Mutating a nanobody against an anti-sigma factor antagonist

The target was an anti-sigma factor antagonist from an Actinomycetes bacterium: MELQRQDFDQQPRSASRPGSGVEQFHLVGMNGTRVVVATGEIDIASSPGLWVALSEAIAAGQGEVIVDLSGVTFIDSQGLNVLLRAYKALSPEGRELCLRSPRPQARKALEVSGVASVLRMDG

The starting nanobody binder, numbered sequentially along its chain, was: QVQLQESGGGLVQPGGSLRLSCAASGDVSSIIIMGWYRQSPGKQRELVATILDDGKINHVYSVKGRFTISRENAKNAWYLQMNSLKPEDTGVYYCHAFQFNGAQSWGQGTQVTVSS

Co-folded model of the target and the binder:
Amino acid sequence: MELQRQDFDQQPRSASRPGSGVEQFHLVGMNGTRVVVATGEIDIASSPGLWVALSEAIAAGQGEVIVDLSGVTFIDSQGLNVLLRAYKALSPEGRELCLRSPRPQARKALEVSGVASVLRMDG
Amino acid sequence: QVQLQESGGGLVQPGGSLRLSCAASGDVSSIIIMGWYRQSPGKQRELVATILDDGKINHVYSVKGRFTISRENAKNAWYLQMNSLKPEDTGVYYCHAFQFNGAQSWGQGTQVTVSS
Repeated sequence: MELQRQDFDQQPRSASRPGSGVEQFHLVGMNGTRVVVATGEIDIASSPGLWVALSEAIAAGQGEVIVDLSGVTFIDSQGLNVLLRAYKALSPEGRELCLRSPRPQARKALEVSGVASVLRMDG
Repeated sequence: QVQLQESGGGLVQPGGSLRLSCAASGDVSSIIIMGWYRQSPGKQRELVATILDDGKINHVYSVKGRFTISRENAKNAWYLQMNSLKPEDTGVYYCHAFQFNGAQSWGQGTQVTVSS
């Protein structure tokens, strides 16, 4: 069915919306460590969502924050900026930001920008 | 936006010293990370050292103890003091800035040649 609905607003908006089955950024907890699992492309359009997830992770725990990049296919300088913001929020508390499993594109972006020299990277 | 200009390269004997300078102009207060990179002939450009706007410094293993990155705020300048130079340090050295808004800038590079 390809009828693109114009929302004429008499419809009850109570009908369940198709939700994303997987959010691009979501937070999981693990013994005081918080993991933000990221997928897809991290760019100017998606970077605000990454920041929201990181902000929640920072507020929810007292230990390190991990960003799982194994599902990230692309990251640009806007995404790198968000990672630096998280690092700067954690650093005064003596907490670390750790990046897990960056794919080759993301690893190169981190290295060329100098951001990799600031953050710990595993896998 | 930021513009970067390197200086201080040259020819030096093994064991010698050079100090590279990177002068920045434009929106300099937006710089979060300043870095020195180098590119040897036939190789990819590689990081040498970084300094963050909060003063945190990192050097790659191959230059630890020999090179020192520093900043002079009054002149909007960053330096790479290079001591105990070796032939493998030969290459073009670039300064690089990562800015608050995610923008990145490179200088044009300065040649360092370590040769007897």

All structures and effects on binding were a model's predictions, presumably reasonable but never measured.

The first mutant changed binder Asp54 to Glu, Phe98 to Ser and Gly102 to Asn. In CDR2, Asp54 had grazed target Tyr87. In CDR3, Phe98 had rested against target Leu80, Asn81, Leu84, Ser113 and Val115, while the Gly102 backbone hydrogen-bonded to target Ser77. Adding these mutations was predicted to make binding far weaker. No reliable pose emerged, plausibly because serine could not replace the broad, nonpolar ring.

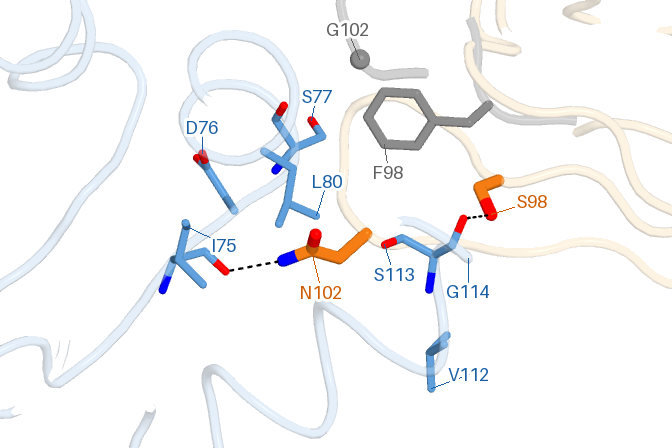
Phe98 to Ser and Gly102 to Asn, old side chains gray and new orange, near target Ser77, Leu80 and Ser113 in blue. In every panel, a dashed line is a polar contact in that particular model; some don't hold up in repeat predictions, and the text doesn't count them.

Next, binder Phe98 went to His, and Gln99, which lacked steady contacts, to Tyr. This mutant was expected to bind far less avidly than the incumbent, the best design so far. Its placement was uncertain; histidine was perhaps too small and polar for the ring's site.

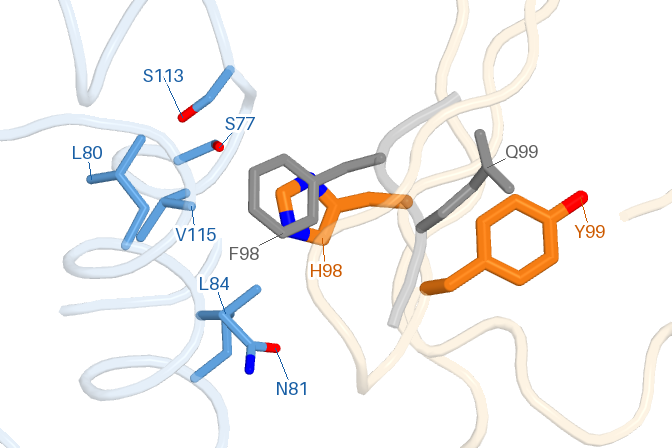
Phe98 to His and Gln99 to Tyr, near target Leu80, Asn81 and Leu84.

Binder Ile32 to Leu, in CDR1, came with Asn101 to Gly, in CDR3. Ile32 had brushed target Asn81, Leu84 and Lys88, and the Asn101 backbone had bonded to target Gln78. Predicted binding improved, making this the incumbent. Leu32 settled against target Lys88, and the Gly101 backbone reached both target Gln78 and Asn81, although binder Phe100 lost its backbone bond to the latter. Glycine's flexibility may have eased the loop's fit.

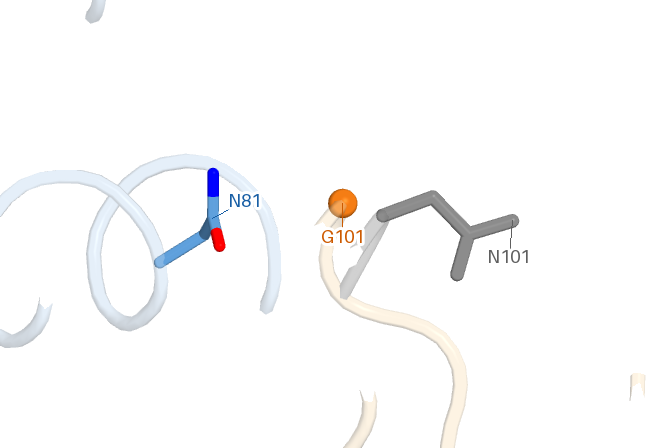
Asn101 to Gly, beside target Asn81.

Another mutant changed binder Ile33 to Leu in CDR1 and Gln104 to Met in CDR3. Ile33 had contacted target Leu84, Val115 and Val118, and Gln104 target Ser113. Adding the pair made modelled binding little different, so neither was kept. Leu33 exchanged target Leu84 for Gly114 and Met104 stayed on target Ser113, apparently an even trade.

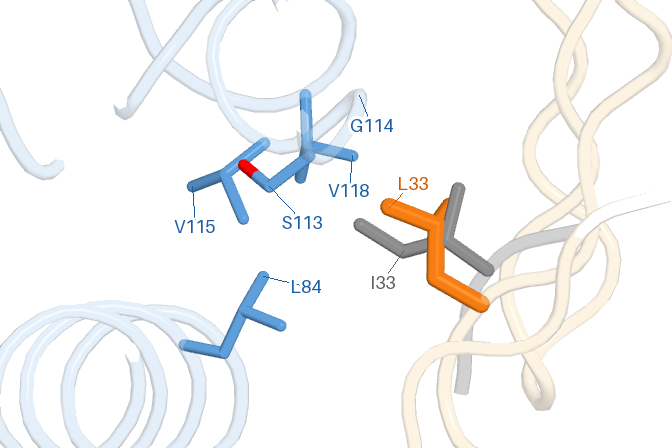
Ile33 to Leu, near target Leu84, Gly114, Val115 and Val118.

Binder Thr50 to Tyr, in CDR2, accompanied Phe100 to Val. Thr50 had nestled against target Ser117 and hydrogen-bonded to it, while Phe100 had skimmed target Asn81. The mutant was predicted to bind far less avidly than the incumbent. It found no convincing pose, possibly because tyrosine overfilled a site suited to threonine.

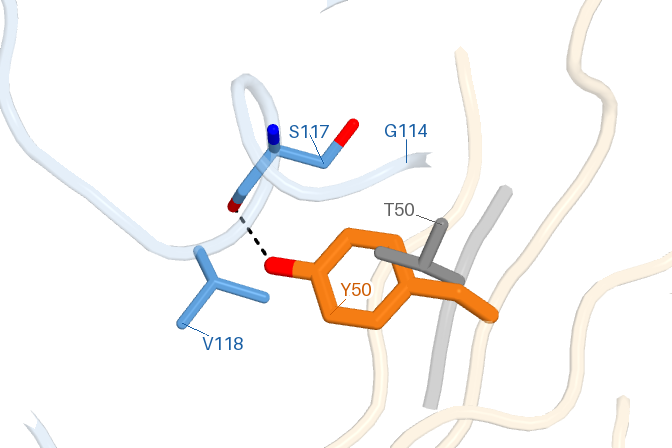
Thr50 to Tyr, near target Gly114, Ser117 and Val118.

Binder Phe100, at the edge of target Asn81, then went to Asp, and Gln104, against target Ser113, to Met. Computed binding improved, and both were carried forward. Their contacts hardly changed, but binder framework Tyr37 gained a hydrogen bond to the target Glu111 backbone. Aspartate may have suited the nearby positive charge of target Arg85, though neither mutation was tested alone.

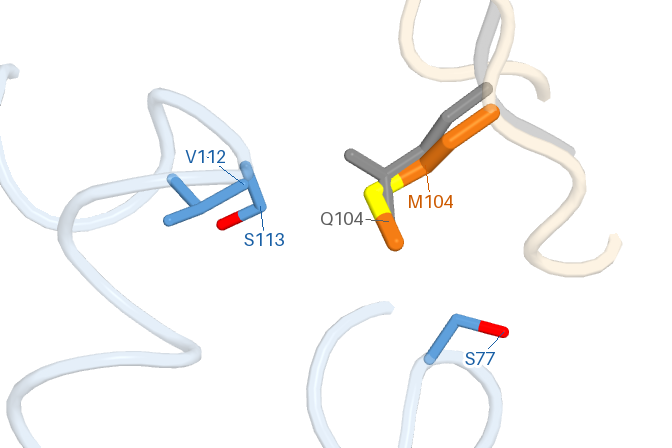
Gln104 to Met, near target Ser77, Val112 and Ser113.

The next mutant combined binder Ile33 to Gln, Asp53 to Ser and Gly102 to Pro. Ile33 had touched target Leu84 and Val115, Asp53 in CDR2 had formed a salt bridge with target Lys88, and Gly102 had bonded to target Ser77. Adding these was expected to make binding far weaker. The pose shifted, with Gln33 bonding to the target Ser113 backbone and the Pro102 backbone to target Gln78. The new bonds presumably could not repay a lost salt bridge and a stiffened loop.

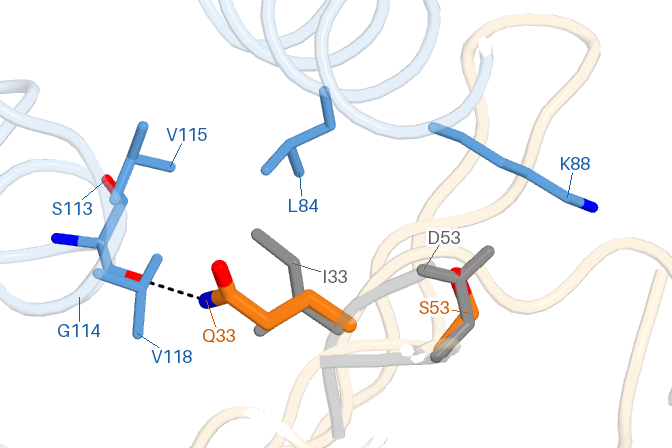
Ile33 to Gln and Asp53 to Ser, near target Leu84, Lys88 and Ser113, with the old binder overlaid on the new pose.

Binder Phe98 to Tyr and Gly102 to Leu altered the ring lying on target Leu80 and Leu84 and the residue bonded to target Ser77. This binder was predicted to bind far less avidly than the incumbent. It could not be placed confidently, suggesting little room for the added hydroxyl, the leucine or both.

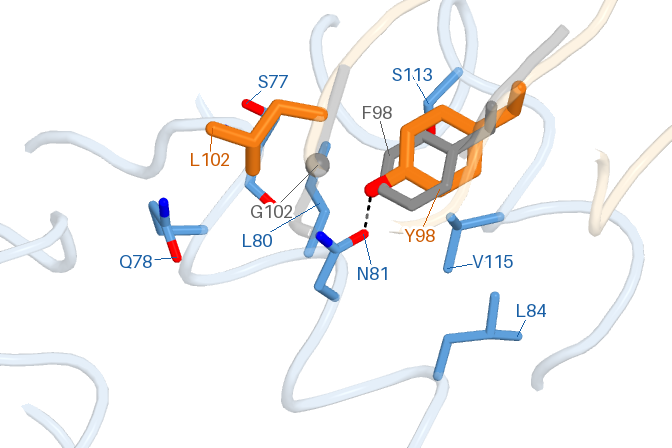
Phe98 to Tyr and Gly102 to Leu, near target Ser77, Leu80 and Leu84.

Binder Asn58 to Gly, in CDR2, was paired with Gly101 to Ala. Asn58 had leaned on target Ser117 and bonded to its backbone; Gly101 had bonded to target Gln78. Modelled binding suffered greatly. Ala101 kept its backbone bond, but Gly58 scarcely reached target Ser117. Losing the amide probably mattered, and alanine may also have restricted the loop.

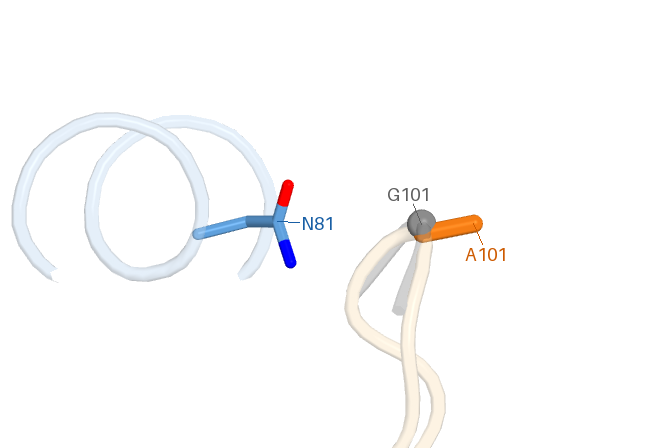
Gly101 to Ala, beside target Asn81.

Binder Leu32 to Phe and Phe98 to Gly replaced side chains that had both touched target Leu84. Adding them was predicted to make binding far weaker. No dependable pose remained, likely because glycine left the ring's site empty, though Phe32 could have contributed.

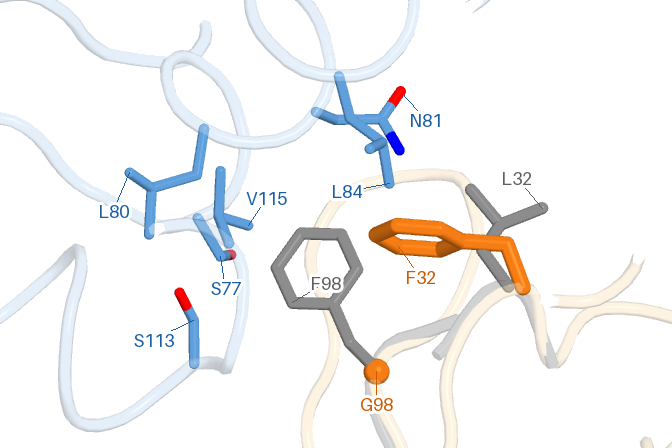
Phe98 to Gly and Leu32 to Phe, overlaid on the earlier pose, near target Leu80, Asn81 and Leu84.

In CDR2, binder Leu52 went to Asn and Asp53 to Glu. Leu52 had lain against target Tyr87 and Val118, and Asp53 had paired with target Lys88. The mutant was expected to bind less avidly than the incumbent. Glu53 preserved the salt bridge while Asn52 made only glancing contact, pointing to lost hydrophobic packing as the likelier cause.

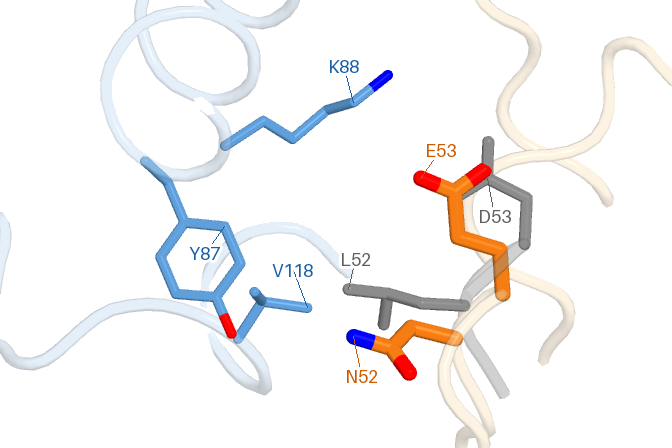
Leu52 to Asn and Asp53 to Glu, near target Tyr87, Lys88 and Val118.

Binder Asp100, which had grazed target Asn81, became Leu, and Gly102, bonded to target Ser77, became Tyr. Predicted binding suffered badly. Yet Leu100 now met target Leu84, Arg85 and Lys88, and the Tyr102 backbone bonded to target Asn81. Losses elsewhere, including binder Thr50's packing against target Ser117, may have outweighed these gains.

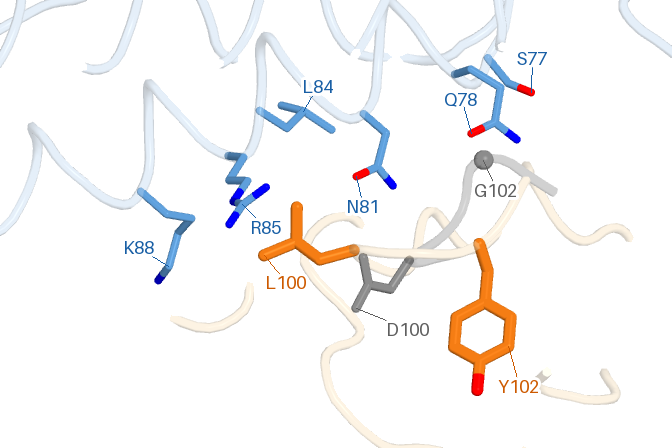
Asp100 to Leu and Gly102 to Tyr, near target Asn81, Leu84, Arg85 and Lys88.

Binder Ile33 to Leu, Asn58 to His and Gly101 to Asn came together. The old residues had contacted target Leu84 and Val115, Ser117, and Gln78, respectively. Adding the trio was expected to make binding far weaker. Leu33 packed as in its earlier appearance and Asn101 kept the backbone bond, but His58 lost the hydrogen bond to target Ser117, a possible cause.

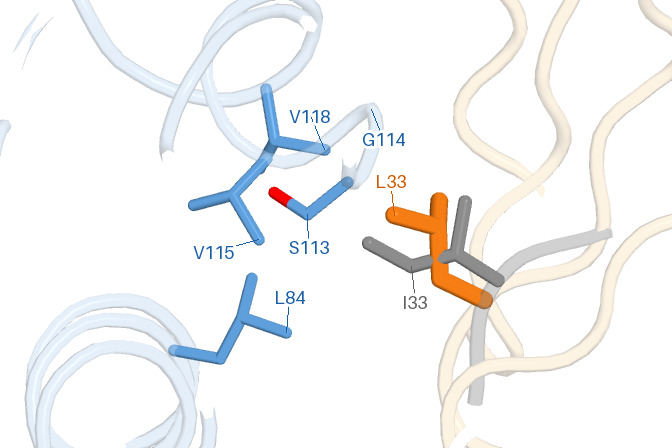
Ile33 to Leu, beside target Gly114, Val115 and Val118.

Binder Asn58 to His and Gly101 to Asn were then tried with Ile33 untouched, again replacing partners of target Ser117 and Gln78. This mutant was predicted to bind far less avidly than the incumbent. His58 again lacked its hydrogen bond, and a new backbone bond from binder Asp100 to target Asn81 apparently did not compensate. The preceding loss therefore did not require Leu33.

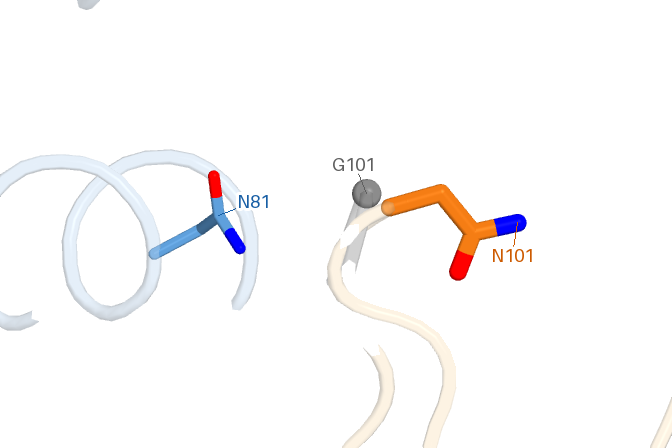
Gly101 to Asn, beside target Asn81.

Another mutant joined binder Ile33 to Leu with Leu52 to Phe and Ile57 to Ala. Ile33 had touched target Leu84 and Val115, Leu52 target Tyr87 and Val118, and Ile57, in CDR2, nothing steadily. Computed binding improved, and this became the incumbent. Phe52 spanned target Leu84, Tyr87, Lys88 and Val118, Leu33 covered target Gly114, Val115 and Val118, and Ala57 made no steady contact. Binder Phe98 also extended its packing, and Asp100 hydrogen-bonded to target Asn81. The larger Phe52 plausibly filled the hydrophobic surface better, although its effect was not isolated.

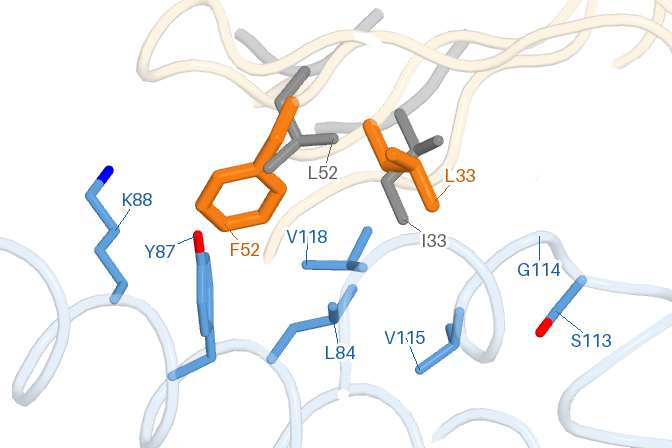
Ile33 to Leu and Leu52 to Phe, near target Leu84, Tyr87, Lys88 and Val118.

Binder Leu32, against target Leu84, went to Phe, and Gly101, bonded to target Gln78 and Asn81, to Arg. Adding these was predicted to make binding far weaker. No trustworthy pose explained the loss, though either larger side chain might have crowded the target helix.

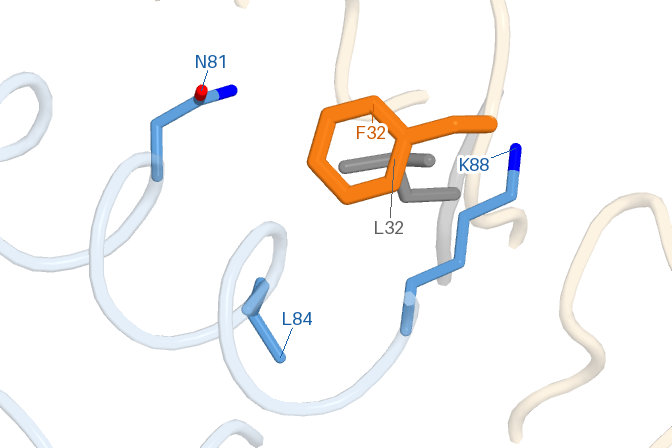
Leu32 to Phe, near target Asn81, Leu84 and Lys88.

Binder Thr50 to Leu and Asn58 to Ala replaced hydrogen-bonding partners of target Ser117. The mutant was expected to bind far less avidly than the incumbent. Its pose was unresolved, perhaps because neither new side chain could form those bonds.

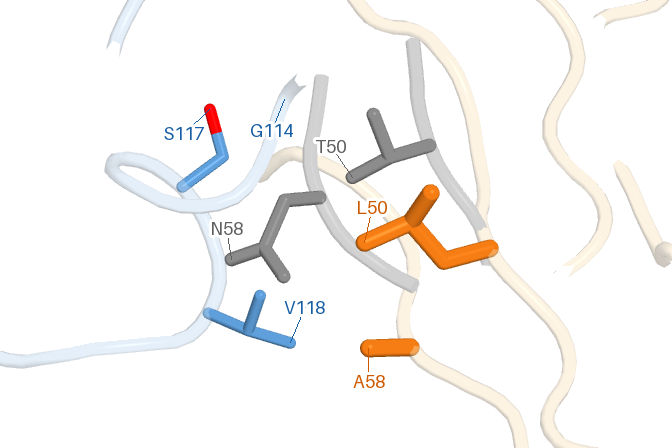
Thr50 to Leu and Asn58 to Ala, near target Gly114, Ser117 and Val118.

Binder Leu33 to Phe accompanied Phe98 to Val. Leu33 had covered target Gly114, Val115 and Val118, and Phe98 the adjoining patch around target Leu80. Modelled binding suffered severely. The binder had no clear placement, suggesting that a ring at position 33 could not substitute for one at 98.

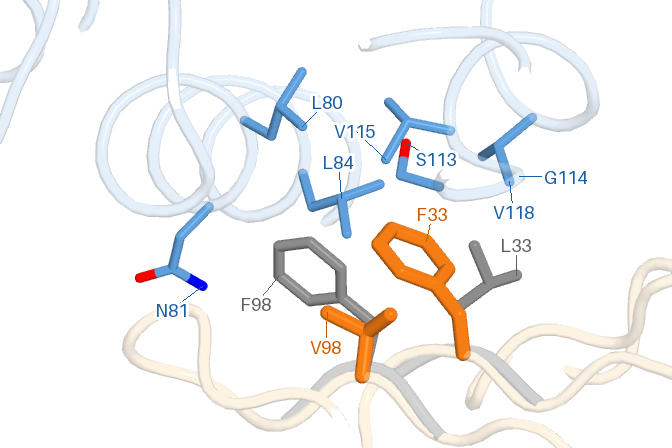
Phe98 to Val and Leu33 to Phe, overlaid on the earlier pose, near target Leu80, Leu84 and Val115.

The best design carried Ile32 to Leu, Ile33 to Leu, Leu52 to Phe, Ile57 to Ala, Phe100 to Asp, Asn101 to Gly and Gln104 to Met. It had a confidently modelled interface and was predicted to bind far better than the start: QVQLQESGGGLVQPGGSLRLSCAASGDVSSILLMGWYRQSPGKQRELVATIFDDGKANHVYSVKGRFTISRENAKNAWYLQMNSLKPEDTGVYYCHAFQDGGAMSWGQGTQVTVSS

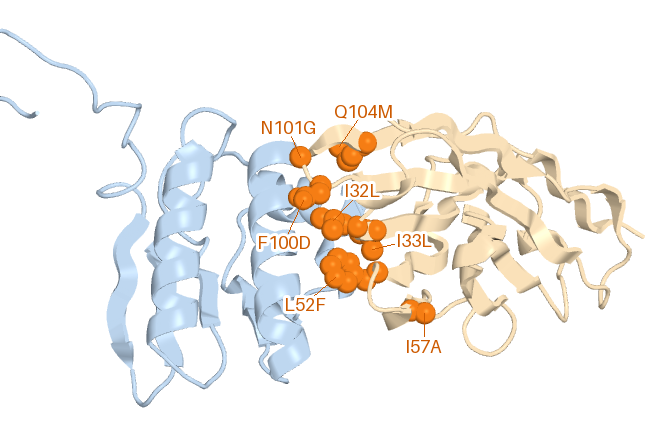
The final complex, target pale blue and binder pale orange, with side chains differing from the start as orange spheres.

Because mutations always came in groups, preferences at single positions remained inferences. The predictions favored hydrophobic cover for target Leu80, Leu84, Tyr87, Val115 and Val118, supplied by binder Phe98 and Phe52 with leucines at 32 and 33. Around that core they favored polar partners: binder Thr50 and Asn58 for target Ser117, binder Tyr37 for the target backbone from Val112 to Gly114, and binder Asp53 and Asp100 in salt bridges with target Lys88 and Arg85, respectively. Glycines at binder 101 and 102 appeared best for backbone bonding to target Ser77, Gln78 and Asn81.

The predictions disfavored mutants that replaced binder Phe98, even with another aromatic residue, gave either glycine a side chain, put a ring at 32, made 33 or 52 polar, or replaced the hydrogen-bonding side chains at 50 and 58.